# Designing a minibinder against ornithine decarboxylase from Microseira wollei

The target is ornithine decarboxylase from Microseira wollei, and the sequence used here may represent just one domain of the enzyme.

Target sequence: MAERKWSTLLTELIKFKRLYDTNAPLNIALKSVAPHYTKQQMGLRDLCNAIHESYRANNILQAIHDMYLTLPEPAMRPADAYKALVQGHVERVDIEEAIGRIAATMVAPTPPGIPVIMPGERFIPESRSIIEYLRFTREFDRQFPGFETEIHGLRIEESFSGKRYTIDCVKE

The binder is a helical miniprotein of 82 residues.

Starting design: SEEEEAFKKSLKAFAKEAKKRLKEIRKNKGSPEEIDSLEFELVGAVRIAHMMAPPGEETADVKELIELLKELKAELKEVKAQ

A model of the two together, with the target as the first chain:
Amino acid sequence: MAERKWSTLLTELIKFKRLYDTNAPLNIALKSVAPHYTKQQMGLRDLCNAIHESYRANNILQAIHDMYLTLPEPAMRPADAYKALVQGHVERVDIEEAIGRIAATMVAPTPPGIPVIMPGERFIPESRSIIEYLRFTREFDRQFPGFETEIHGLRIEESFSGKRYTIDCVKE
Amino acid sequence: SEEEEAFKKSLKAFAKEAKKRLKEIRKNKGSPEEIDSLEFELVGAVRIAHMMAPPGEETADVKELIELLKELKAELKEVKAQ
């Protein structure tokens, strides 16, 4: 059983390598996302390079590192934050306005699925690195449809000026 | 409870070890990897302590340990900035 699963994984990695090396058209290499990129007429390698360039240009690895070394301030018990959420004593706060607010839910980018803030913790000035990461994520999601970063606790709302990224925060 | 006492004991042991490691880092100019590892461990310890002893429910000695760990993290960040 385990050997068959590893053999299947290896076969798929070899297929991906071939598609990458030949810069295969996205409608062949990544059928599910290809409609988002028909205008650009790019292949798999072109897309991967564009994504990597975005990461490099925004120093994303350092941003992730800095974000996970912050220590938000506990302002209330997690259970009390959850109670506020259930009772509707919360409001959606734009990520640009989150400093000073108490998160009502955890916020966790996936990957790795490790929370950057827990329910009941307050965004403090040192939490700016978290906000910067979320700003990058918003821009990345706009640039690379189909590759959106999954972030638990984040709400994405459409507006006439673009997408708003909001977090549920406790009403004070 | 028995779990709360075991947690407190572990937290005290970590605080003692973290303080020792920070002194060695200051004395011997610790590597970036050593500094980052300790900082991550300090962040993790404080977050676990807050989950085990939420604000307003921690004993005075646990609160003192948490504040010590926060002070060590702040001191380590100053060392990192040099």

The site on the target includes a helix bearing H65, D66, Y68 and L69, and a loop from T70 to R77 that leads into P78 and A79. Another loop contributes P115 and M118, with the acidic E121 and E126 nearby. The starting binder lays its helix 2 across this surface, with further contacts from the following loop and from helix 3.

All structures and binding effects described here are computed, not measured. Each trial makes one or more substitutions in the parent sequence, meaning the best binder so far, and is judged against that parent.

## Helix 2 and the loop that follows it

Trial 1 makes the substitution H50->R in helix 2 and gives a predicted gain in binding. The histidine rests against target P74. Arginine keeps that contact, adds a hydrogen bond to the backbone of target P72 and forms a salt bridge with target E121. Its long, positively charged side chain seems well suited to a spot that offers both backbone oxygen and a carboxylate.

The neighbours adjust as well. Binder R47 gives up its own salt bridge with E121 and gains hydrogen bonds to the backbone of target Y68 and T70. Binder P54 moves from target R77 to P78, and binder E57 loses its salt bridge with R77. R50 is carried forward.

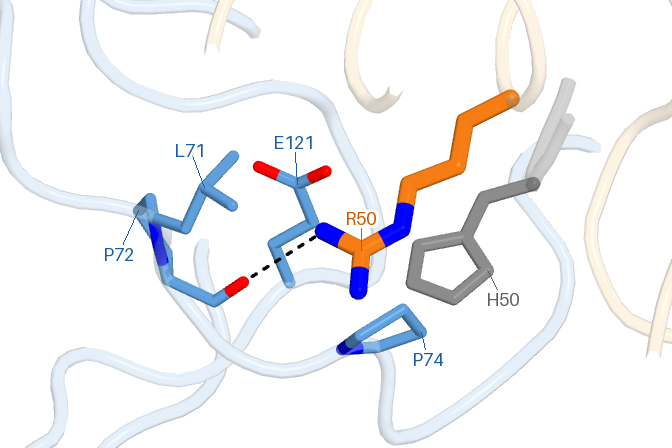
H50->R beside target L71, P72, P74 and E121, with the old side chain in gray, the new one in orange and the target's residues in blue. Only one of the repeated predictions is pictured each time, with dashes for its possible hydrogen bonds; the text counts only contacts that most of the models share.

In trial 2, R50->M is predicted to impair binding severely. The variant has no reliable binding pose, so there are no new contacts to inspect. Methionine is long and flexible, but it cannot reproduce the hydrogen bond to target P72 or the salt bridge with E121. Since histidine does support a pose, the likely lesson is that this position favors a polar, hydrogen-bonding group. The parent keeps R50.

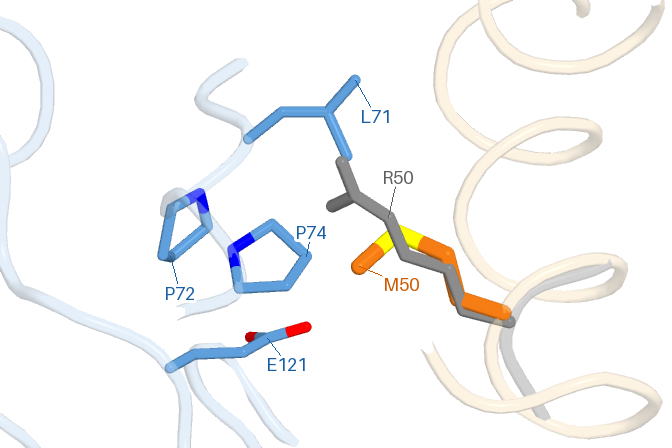
R50->M laid onto the earlier design's pose, near target L71, P72, P74 and E121.

Trial 3 tests P55->Y in the loop after helix 2, and predicted binding is essentially unchanged. The proline lies against target P74, whereas the tyrosine lies against A79. Next door, binder P54 trades its contact with target P78 for a hydrogen bond between its backbone and that of A79. The exchanges appear to cancel out, and the substitution is not adopted.

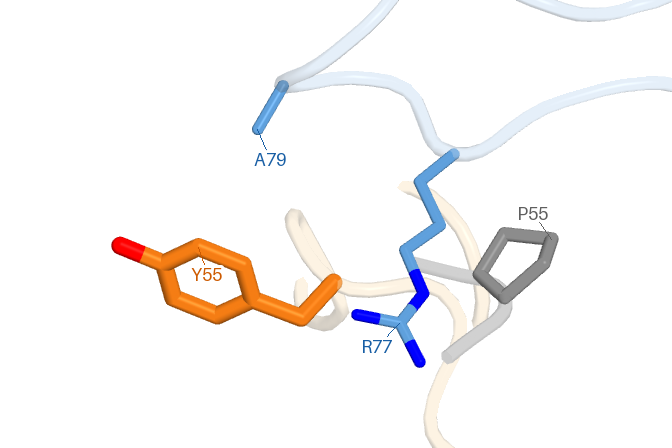
P55->Y near target R77 and A79, with the old binder laid onto the new pose.

D36->E, early in helix 2, makes no appreciable difference to predicted binding in trial 4. Both acids hydrogen-bond to target H65, and the longer glutamate also leans against that residue. Elsewhere, binder K73 gains a hydrogen bond to the backbone of target L69, while binder R47 loses one to the backbone of P115. Either acid seems able to serve H65, and the parent retains D36.

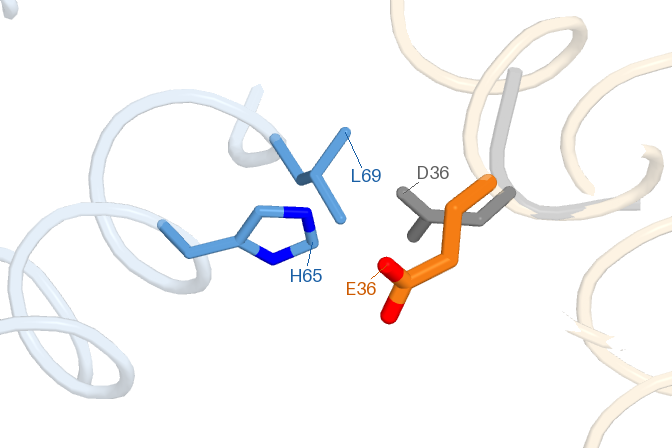
D36->E beside target H65 and L69.

Trial 5 introduces R47->Q in helix 2, with a large predicted loss. In the parent, R47 hydrogen-bonds to the backbone of target Y68, T70 and P115, linking separate stretches of the target chain. With glutamine, no dependable pose emerges. Glutamine can donate hydrogen bonds, but it is shorter and uncharged, and it probably cannot span these carbonyls as arginine's broad guanidinium group does. R47 stays.

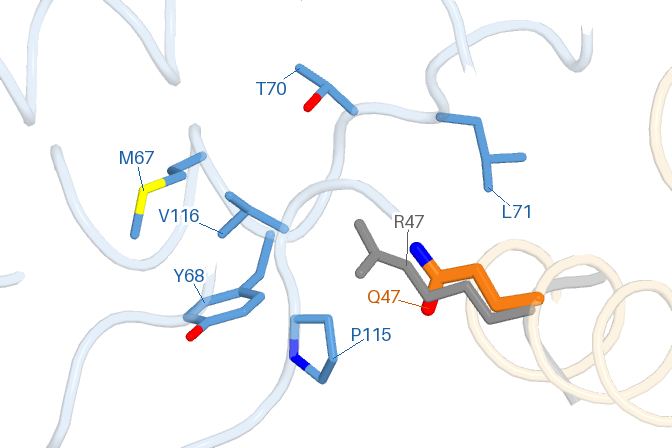
R47->Q laid onto the earlier design's pose, among target M67, Y68, T70, L71, P115 and V116.

## Helices 2 and 3 around target L69

Trial 6 combines E39->D and V46->I in helix 2 with K77->S and K80->R in helix 3. Together they are predicted to impair binding greatly, and the binder can no longer be placed with confidence. In the parent, E39 lies against target L69 and V46 against L71, while neither lysine makes a lasting contact with the target.

Aspartate has less reach than glutamate and isoleucine needs more room than valine, so either could disturb the fit against the leucines. The helix 3 substitutions might instead affect the binder's own fold. The trial cannot separate these possibilities, and none of the four substitutions is kept.

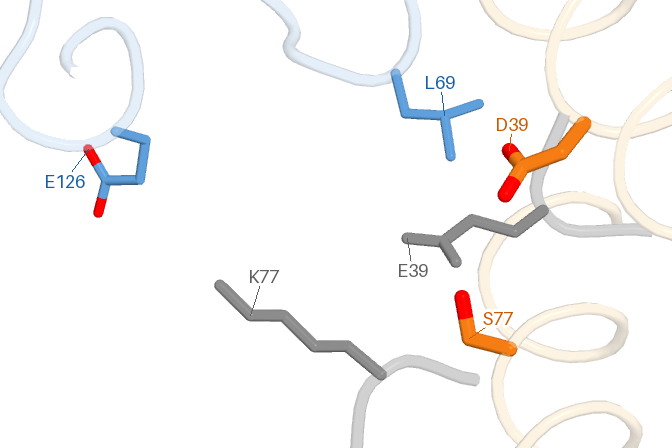
E39->D and K77->S, shown with target L69 and E126.

Trial 7 makes the substitution K73->R in helix 3, which is predicted to improve binding. In the current parent's model, the lysine only grazes target L69 and L71. Arginine hydrogen-bonds to the backbone of L69 and forms a salt bridge with target E126. The charge is the same, so the benefit plausibly comes from the longer reach and wider hydrogen-bonding surface of the guanidinium group. R73 joins the parent sequence.

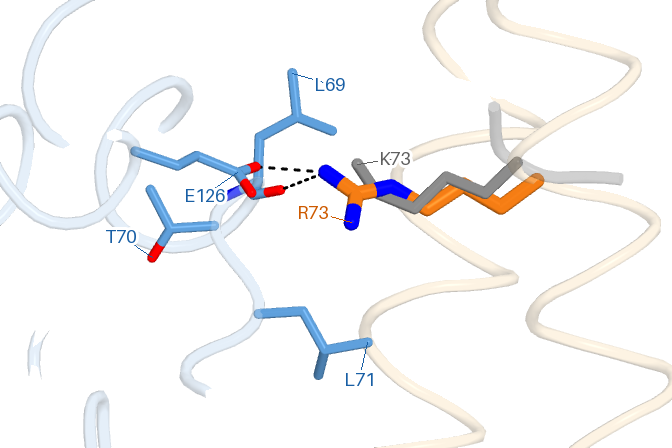
K73->R beside target L69, T70, L71 and E126.

A large predicted loss follows E39->R in trial 8. The glutamate sits against target L69, and the arginine variant yields no trustworthy pose. Arginine also has a hydrocarbon stem that could touch a leucine, so the contact alone does not explain the result. The extra bulk or the reversed charge may be responsible. E39 is retained, and this helix 2 position has now lost its pose in both variants that alter it, although only this trial isolates it.

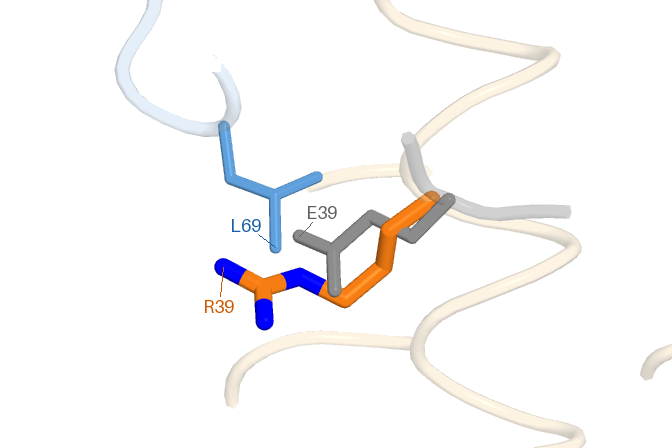
E39->R beside target L69.

## The binder loop and the face of helix 2

Trial 9 returns to P55->Y, and this time the result is a predicted gain. In this parent, the proline touches target P74 and P78. Tyrosine settles against P74 and M76, where its broad ring can plausibly cover more nonpolar surface.

In trial 3 the same tyrosine lies against target A79 and brings no predicted benefit. The two parents differ only by K73->R, which may favor a slightly different seating of the binder, although variation between predictions could also contribute. A substitution that is neutral in one background can be worth revisiting in another. Y55 is carried forward.

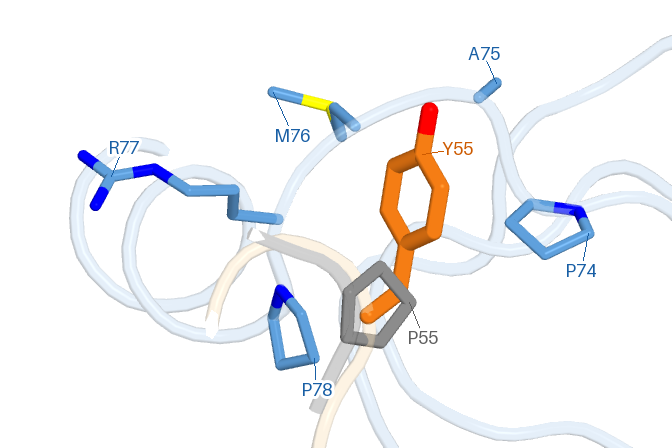
P55->Y beside target P74, A75, M76, R77 and P78.

Trial 10 applies D36->E, F40->Y, V43->A and I48->E, all in helix 2, and the set is predicted to improve binding. E36 preserves the hydrogen bond to target H65 and adds packing against H65 and L69, though it comes close to the like charge of target D66. Y40 covers target H65, Y68 and L69, as the phenylalanine does. A43 still meets target L69 and L71 despite being smaller than valine. Position 48 has no persistent target contact with either side chain. In helix 3, binder R73 now also rests on target L71.

A smaller residue at 43 may let the helix sit closer, but no single substitution can take the credit. D36->E, the only one tested alone, is neutral in the earlier parent of trial 4. All four enter the parent sequence.

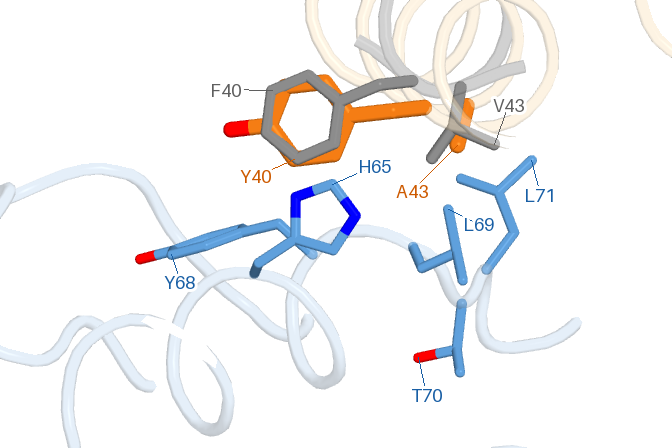
F40->Y and V43->A, shown with target H65, Y68, L69, T70 and L71.

## In and around the contact surface

With L42->I in trial 11, predicted binding stays about level. Neither side chain at this helix 2 position holds a contact with the target, so swapping one hydrophobic isomer for another probably leaves the interface undisturbed. The parent keeps L42.

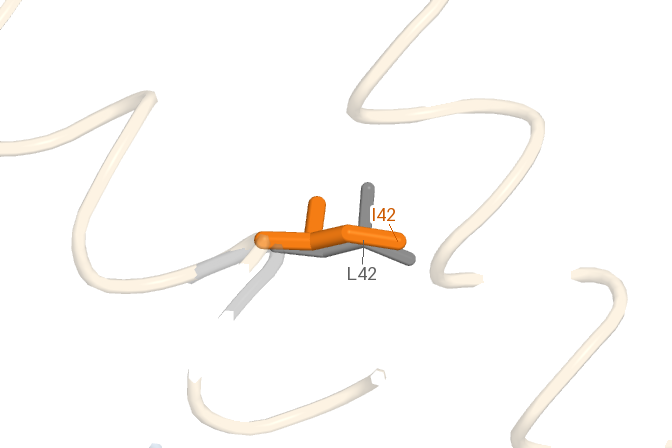
L42->I, with no target residue close enough to be drawn.

Trial 12 places K70->Q in helix 3 and produces a predicted loss. The lysine only brushes target E73, and the glutamine only brushes target L71. Removing a positive charge near E73 could weaken a loose electrostatic attraction, but such faint contacts offer no firm explanation. K70 remains.

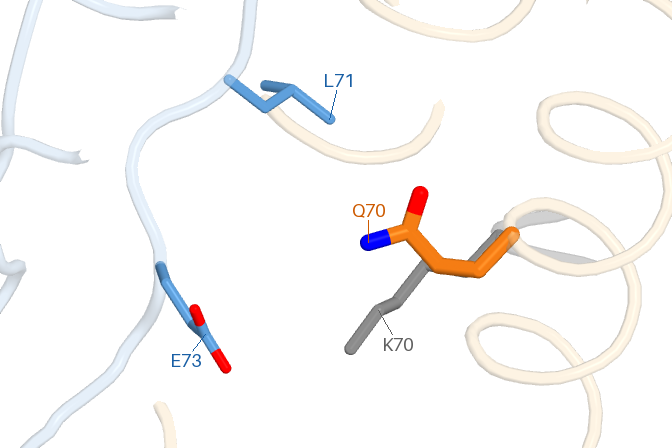
K70->Q near target L71 and E73.

The substitution E78->A in trial 13 has no clear effect on predicted binding. This helix 3 position makes no sustained contact with the target before or after, and alanine is generally comfortable in a helix. With nothing gained, the parent retains E78.

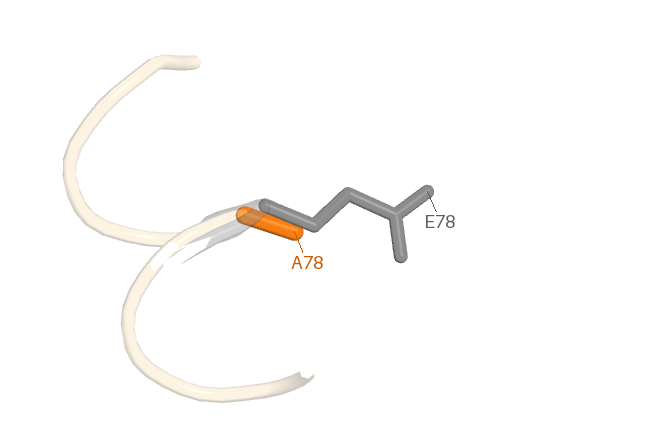
E78->A, with no target residue close enough to be drawn.

In trial 14, G56->Q in the binder loop is predicted to impair binding sharply. Glycine makes only a glancing contact with target R77, and glutamine has no stable target contact. More telling, the neighbouring Y55 loses its contacts with target P74 and M76. Glycine permits backbone angles that are unfavorable for other residues, so it may allow the loop shape that presents the tyrosine. G56 is kept.

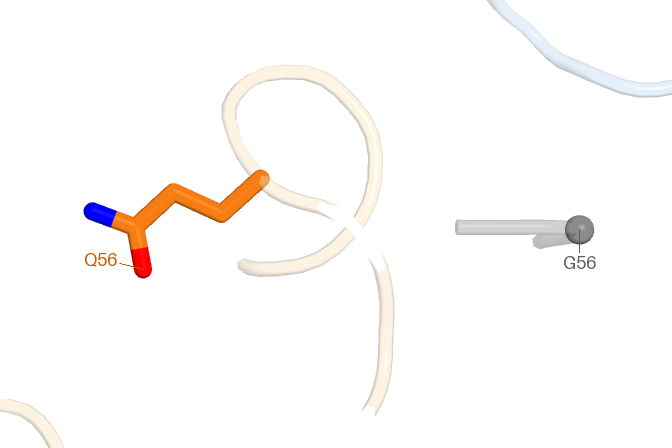
G56->Q with the old binder laid onto the new pose and no target residue close enough to be drawn.

Trial 15 repeats R47->Q in the current parent and again gives a large predicted loss. Here the arginine hydrogen-bonds to the backbone of target Y68, T70 and P115 and also packs against Y68. The glutamine variant once more lacks a credible pose. The substitutions adopted since trial 5 evidently cannot make up for losing this side chain, and R47 stays.

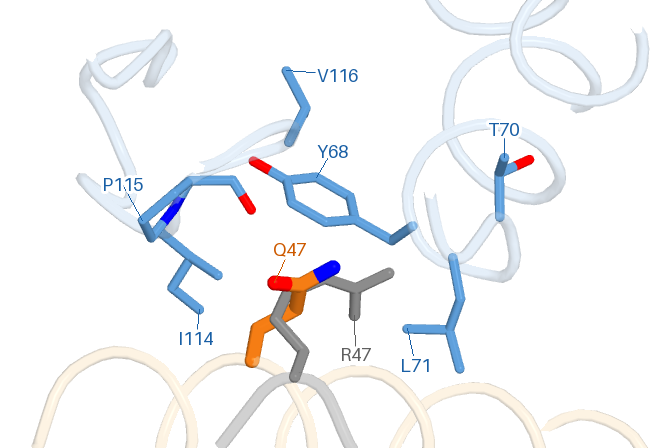
R47->Q among target Y68, T70, L71, I114, P115 and V116.

## The whole interface

The best design is the one from trial 10, which carries D36->E, F40->Y, V43->A, I48->E, H50->R, P55->Y and K73->R. Its predicted binding is far better than that of the starting design, and its interface is modelled with confidence.

Final design: SEEEEAFKKSLKAFAKEAKKRLKEIRKNKGSPEEIESLEYELAGAVREARMMAPYGEETADVKELIELLKELRAELKEVKAQ

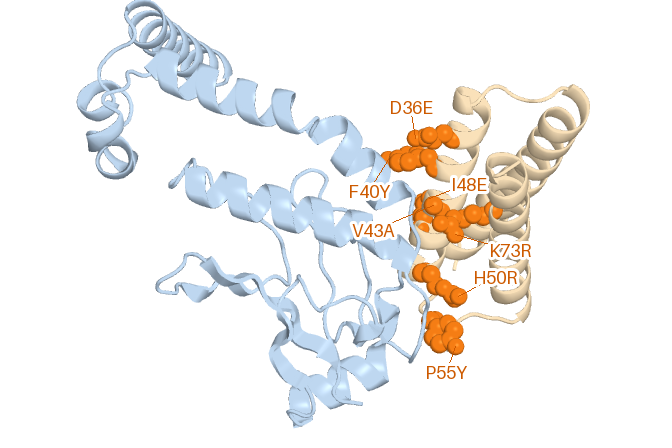
The whole final complex, with the target in pale blue, the binder in pale orange and the side chains that differ from the start as orange spheres.

The predictions favor a binder that covers the target's nonpolar surface while offering hydrogen bonds to its exposed backbone. The best-supported requirement is arginine at binder position 47, reaching the backbone of target Y68, T70 and P115. Arginine is also preferred at 73, where it bonds to the backbone of target L69 and rests on L71, and at 50, where it outperforms histidine and methionine. The salt bridges first seen for R50 and R73 are absent from the final model, which shows no steady contact for R50, so those pairings are less certain than the residue preferences.

Along helix 2, the models favor an acid at 36 for target H65, glutamate at 39 against L69, and an aromatic ring at 40 over H65, Y68 and L69. The compact A43 and V46 meet the target's leucines, and binder M51 lies on target P115 and M118. In the loop, P54 sits on target P78, and tyrosine at 55, followed by glycine at 56, covers target P74 and M76.

The predictions argue against glutamine at binder positions 47, 56 and 70, methionine at 50, arginine at 39, and the combined substitutions of trial 6. Positions 42 and 78 tolerate the replacements tried, but light contact with the target does not make a position safe to change, as G56 and K70 show.